Nanobody substitutions against a PqqD family protein

The target is a PqqD family protein from unclassified Bacteroidota, possibly a single domain of it: MIDSNLILHKNPYIVSKVIDNDYLLIPIVEETMDMNNIFGISDVGAFIWDNIDGNTSINEIINKVISEYEIDEDIASLDVNEFIKDCFSQNLLNEVSVE

The starting nanobody, numbered sequentially like the target rather than by an antibody scheme: QVQLVESGGGLVQAGGSLRLSCAVSGRTSGTYDMGWFRQAPGKEREFVAGINFSGRNTYVADSAKGRFTISRDNAKNSVYLQMDSLKPEDTALYYCAAVRAYALYFIGIEENYAYWGQGTQVTVSS

All structures and changes in binding described here come from computation, not measurement.

1. What does Y59R, in the nanobody's CDR2, do to the starting design? Result: It is predicted to diminish binding. An aromatic side chain gives way to a flexible, positive one, but neither version can be placed reliably on the target, so contacts offer no explanation. The starting design remains the template, meaning the best design so far.

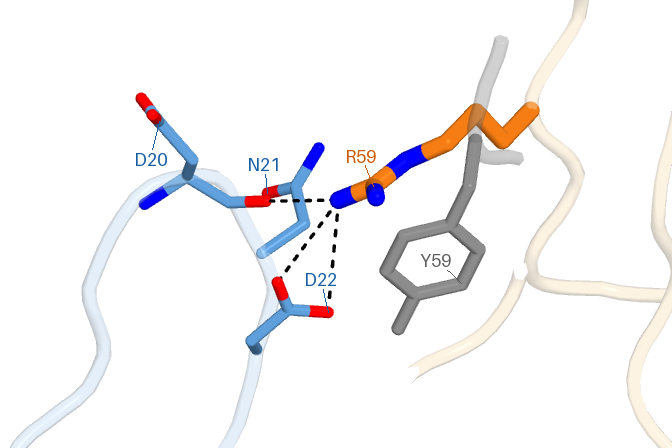
Y59R near target D20, N21 and D22, with the old side chain gray, the new one orange and target residues blue. Dashes in these pictures mark polar contacts in a single prediction; the text counts only contacts that most of the models share.

2. How does D33E, in CDR1, fare? Result: The variant underperforms in silico. Glutamate keeps the negative charge and extends it by one carbon. The binding position is still uncertain, leaving the cause unknown, and D33 stays.

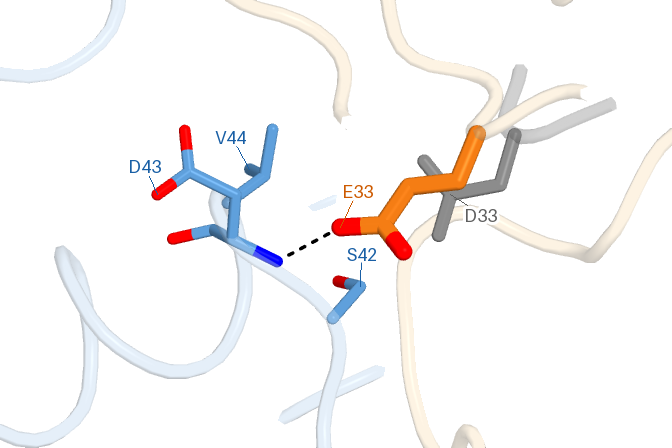
D33E with target S42, D43 and V44.

3. What happens with N52Y+L104F, in CDR2 and CDR3? Result: The pair is predicted to boost binding greatly. Where there was no dependable model of the complex, there is now a defined interface. Y52 hydrogen-bonds to the backbone of target N21 and rests against target Y23, S42 and D43. F104 lies among target F39, I41, F83, D86, C87, Q90 and L92, a largely hydrophobic patch between loops and a helix. Both rings plausibly supply useful contact surface, though this variant cannot divide the credit. It becomes the template.

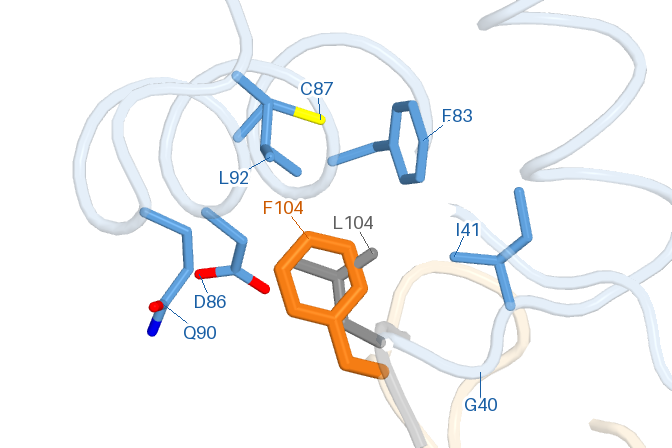
L104F with target G40, I41, F83, D86, C87, Q90 and L92.

4. What is the effect of Y105H, in CDR3? Result: This variant outperforms the template in silico. Like tyrosine, histidine touches target S42 and makes a backbone-to-backbone hydrogen bond with target G40. The differences lie elsewhere: binder D33 gains a hydrogen bond to target S42 as the backbone of binder A101 loses one, and binder F104 and F106 lose contact with target F83 and F39, respectively. The smaller ring may let its neighbors settle differently, but the contacts do not clearly explain the gain. H105 is carried forward.

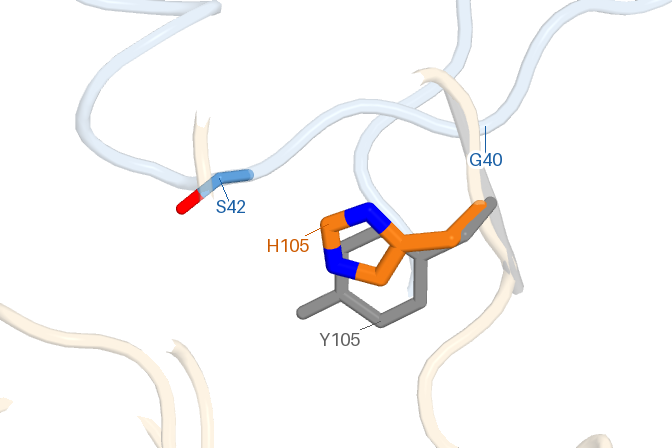
Y105H with target G40 and S42.

5. How does Y102R, in CDR3, compare? Result: It underperforms by a wide margin in silico. Y102 lies along target helix residues L78, D79, E82 and F83. Arginine trades that packing for a salt bridge to target E82 and a backbone hydrogen bond to target S42. Binder R100 also pairs with target D79, while the bonds from binder D33 to target S42 and binder Y52 to target N21 disappear. Although this helix is acidic, the new charge pairs apparently cannot replace the ring's fit. Y102 stays.

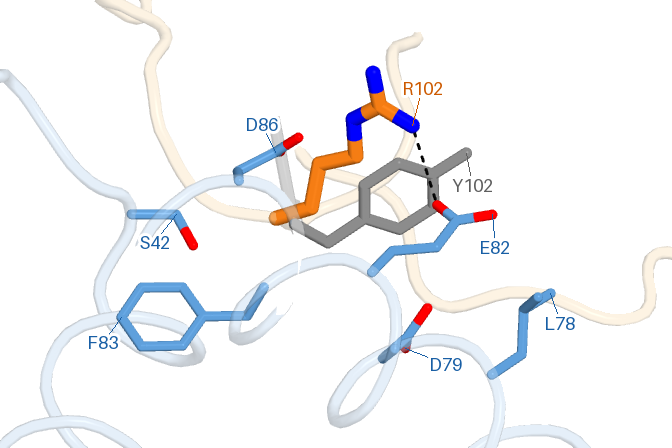
Y102R with target S42, L78, D79, E82, F83 and D86.

6. What follows from A101V, also in CDR3? Result: The substitution is predicted to boost binding. Alanine reaches only target V44, whereas valine also meets S42 and D79. Binder H105 adds a backbone-to-backbone hydrogen bond with target I41, although binder T31 loses its packing and backbone bond with target D79. The branched side chain probably fills space that alanine leaves open. V101 joins Y52, F104 and H105 in the template.

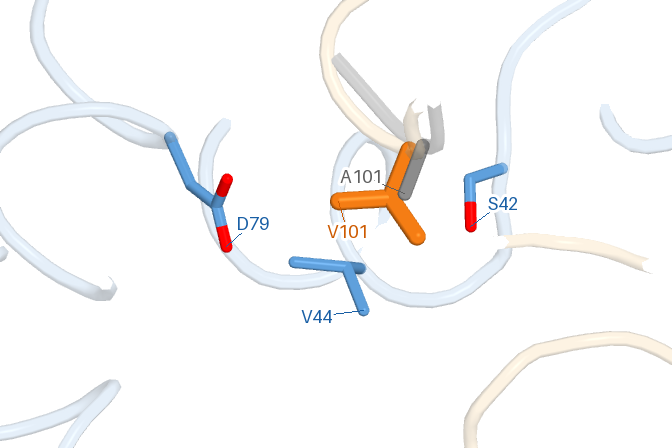
A101V with target S42, V44 and D79.

7. What does F53Y+Y102F do, adding a hydroxyl in CDR2 and removing one in CDR3? Result: It is predicted to diminish binding sharply. F53 touches target V44, Y69 and I71, but Y53 retains only I71. F102 leaves target L78 and E82 and turns toward V44 and I48. Despite new polar contacts elsewhere, binder S54 loses its backbone bond to target D43, and binder V101 parts from target S42 and D79. Either substitution could be behind the rearrangement, and neither is kept.

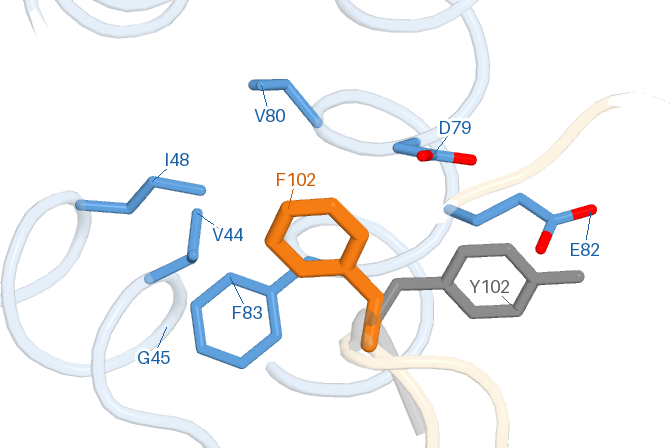
Y102F with target V44, G45, I48, D79, V80, E82 and F83.

8. How does N57G+H105Y, in CDR2 and CDR3, fare? Result: The pair falls far short, underperforming the template in silico. The complex can no longer be modelled with confidence. Glycine removes the side chain with which N57 touches and hydrogen-bonds to target Y23, while tyrosine undoes the gain of variant 4. That earlier template had a defined interface with Y105, so losing N57 may matter, but it is not tested alone. The template is unchanged.

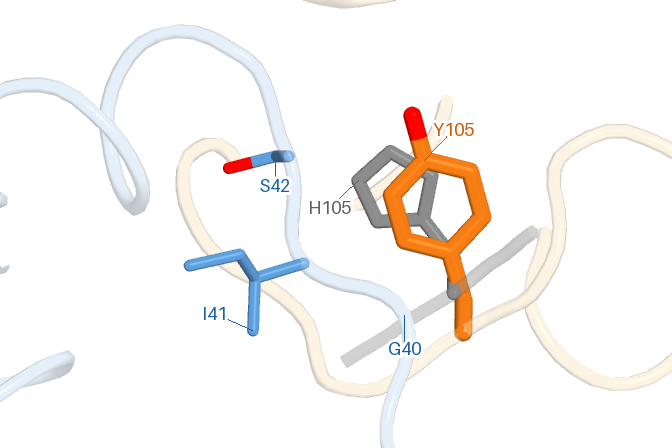
H105Y with target G40, I41 and S42.

9. What is the effect of Y102D? Result: A large drop is predicted, with binding diminished and no reliable placement on the target. Aspartate lacks the ring that covers target L78 and F83, and it would bring a negative charge near target D79 and E82. Lost packing and repulsion are both plausible causes. The substitution is dropped.

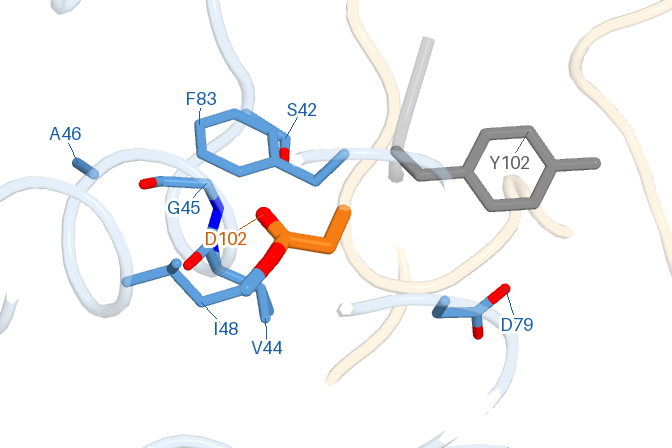
Y102D with target S42, V44, G45, A46, I48, D79 and F83.

10. What happens when F104L restores the starting residue in CDR3? Result: The variant underperforms in silico. In this template F104 contacts target F39, I41, D86, C87 and Q90, whereas leucine keeps only D86. This isolates one substitution from variant 3 and suggests that the patch needs the reach and breadth of the ring, beyond simple hydrophobicity. F104 stays.

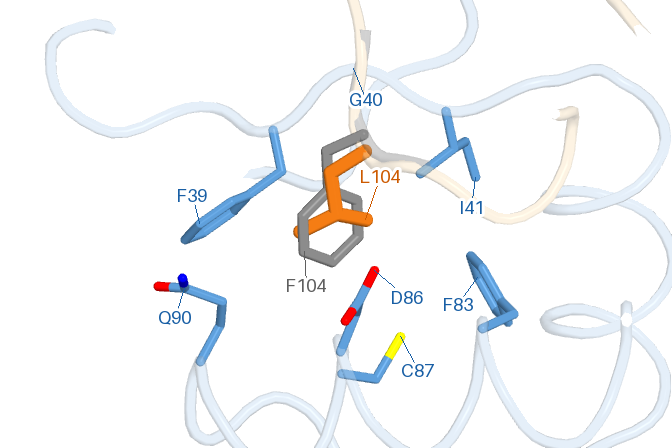
F104L with target F39, G40, I41, F83, D86, C87 and Q90.

11. How does S54T, in CDR2, compare? Result: It is predicted to diminish binding substantially. Serine hydrogen-bonds to target D43 through both backbone and side chain. Threonine keeps the side-chain bond and touches target D43 and Y69, but loses the backbone bond. Binder Y52 also loses its bond to target N21, and binder F53 and V101 slip off target I71 and S42, respectively. The extra methyl group seems to disturb a close fit, so S54 is retained.

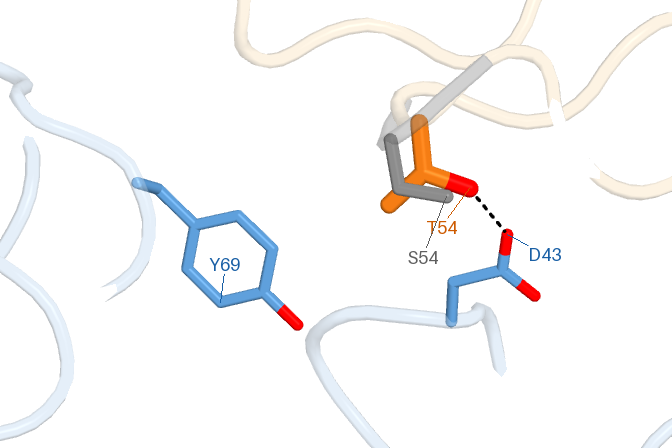
S54T with target D43 and Y69.

12. What follows from F53V, in CDR2? Result: In silico, it underperforms badly, and its position on the target becomes uncertain. Valine is hydrophobic but probably too short to span target V44, Y69 and I71 as phenylalanine does. The template keeps F53.

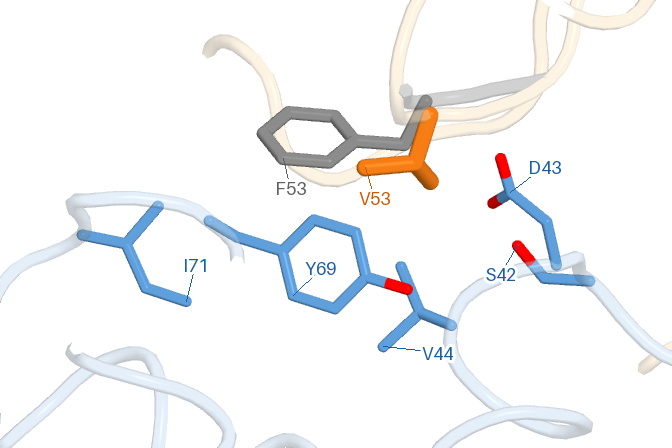
F53V, overlaid on the template's pose, with target S42, D43, V44, Y69 and I71.

13. What does T58N, in CDR2, do? Result: Predicted binding is essentially unchanged. Both residues hydrogen-bond to target N21 through their own backbone, which likely explains why the side chain matters little. Binder F104 picks up contact with target F83, with no clear benefit. T58 stays.

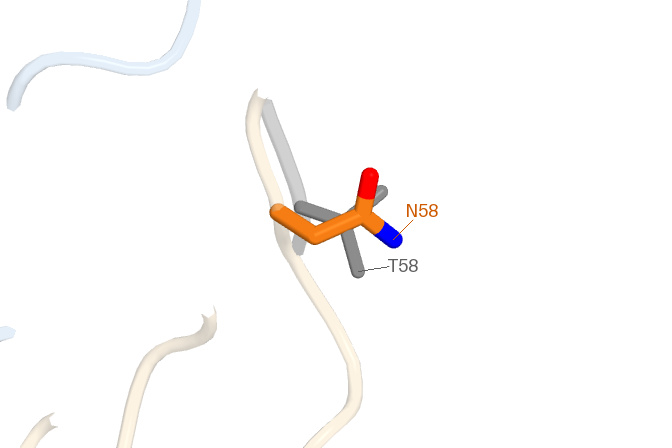
T58N, with no target residue close enough to be drawn.

14. How does S54N fare? Result: This variant strongly underperforms in silico. Asparagine keeps the backbone bond to target D43, but its side chain merely touches that residue, without serine's hydrogen bond. Binder Y52 and N57 lose their packing and hydrogen bond, respectively, with target Y23, and binder Y102 leaves target L78. Together with S54T, this suggests that the site needs a side chain small enough to allow both bonds to D43. S54 remains.

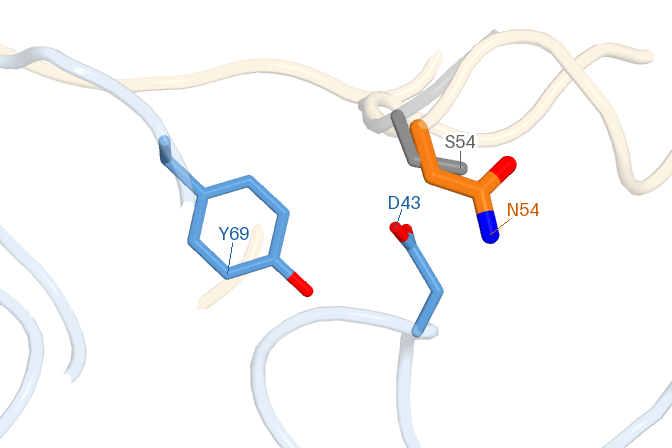
S54N with target D43 and Y69.

15. What is the effect of Y59L+H105W, in CDR2 and CDR3? Result: The combination is predicted to diminish binding severely, and no dependable interface emerges. Y59 only grazes target D20 and N21, whereas H105 makes backbone bonds to target G40 and I41. Bulky tryptophan might disrupt that pairing, consistent with histidine's advantage over tyrosine. However, Y59L cannot be excused, since Y59R also fared poorly. Neither substitution is adopted.

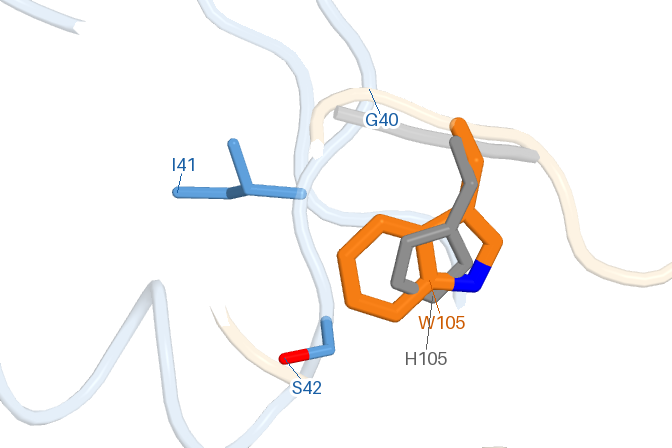
H105W with target G40, I41 and S42.

16. What happens with G30V, in CDR1? Result: It performs about level with the template in silico. Valine, like glycine, only brushes target I75, so the added hydrophobic surface appears to go unused. Binder R100 gains a salt bridge to target D79 and binder F104 reaches target F83, while binder Y102 loses target L78, with little net effect. G30 is kept.

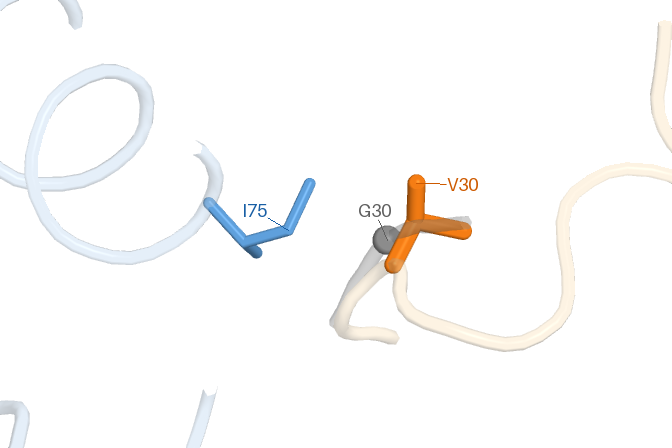
G30V with target I75.

17. How does Y102M compare? Result: Methionine is predicted to diminish binding. It retains contact with target D79, E82 and F83 but exchanges L78 for V44 and I48. As in variant 7, binder S54 loses its backbone bond to target D43, and binder V101 loses packing, here with target V44 and D79. The penalty is milder than for arginine or aspartate, suggesting that an uncharged, hydrophobic chain partly replaces tyrosine. Y102 stays.

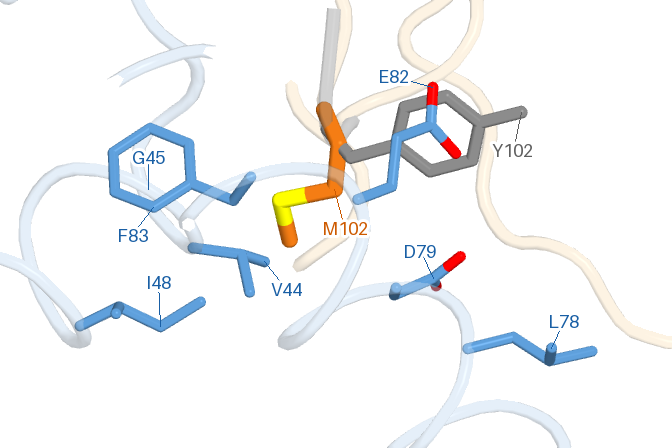
Y102M with target V44, G45, I48, L78, D79, E82 and F83.

18. What follows from S29V, in CDR1? Result: The variant underperforms heavily in silico and cannot be positioned with confidence. Serine has only glancing contact with target I75, so the interface does not explain a loss this large. A branched residue may alter the loop's shape. S29 is retained.

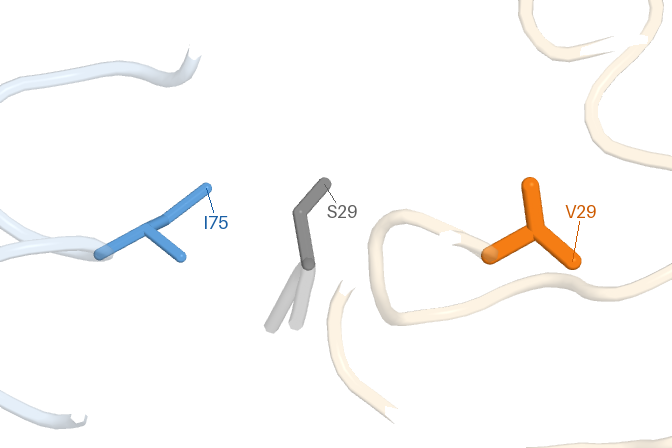
S29V, overlaid on the template's pose, with target I75.

19. What does I107H, in CDR3, do? Result: It is predicted to diminish binding greatly, leaving the binding position unresolved. Isoleucine scarcely reaches target D22, so direct contacts again explain little. It may instead support the loop carrying binder residues 104 to 106. The substitution is not adopted.

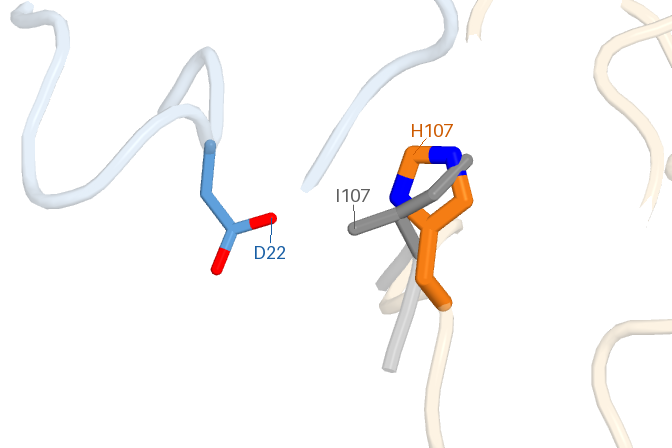
I107H with target D22.

The best design overall is variant 6, which carries N52Y+A101V+L104F+Y105H and far outperforms the starting nanobody in silico: QVQLVESGGGLVQAGGSLRLSCAVSGRTSGTYDMGWFRQAPGKEREFVAGIYFSGRNTYVADSAKGRFTISRDNAKNSVYLQMDSLKPEDTALYYCAAVRVYAFHFIGIEENYAYWGQGTQVTVSS

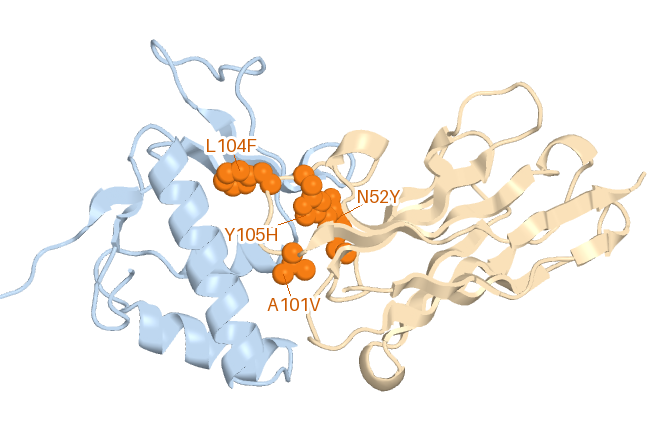
The final complex, with the target pale blue, the binder pale orange and the side chains that differ from the start shown as orange spheres.

The predictions favor a binder that grips the target's stretch from I38 to V44, and the surfaces beside it, with CDR2 and CDR3. In CDR3, they favor valine at 101 against target V44, tyrosine at 102 along the helix from L78 to F83, and phenylalanine at 104 in the patch around target F39, I41 and C87. Histidine is preferred to tyrosine at 105, where the backbone pairs with target G40 and I41. Binder F106 covers target L24 and I38 to G40, though it is never varied.

In CDR2, the predictions favor phenylalanine at 53 across target V44, Y69 and I71, and a small serine at 54 bonded to target D43. Binder Y52 and N57 provide hydrogen bonds and packing around target N21 and Y23, although neither is tested alone. In CDR1, T31 and D33 hydrogen-bond to target D79 and S42, respectively.

The predictions argue against charge at binder position 102, smaller aliphatic side chains at 53 or 104, and added bulk at 54 and possibly 105. Extra salt bridges to this acidic surface do not by themselves improve predicted binding. Binder positions 30 and 58 tolerate the substitutions tried, but sparse contact is no guarantee of freedom: the predictions favor leaving S29, Y59 and I107 as they are.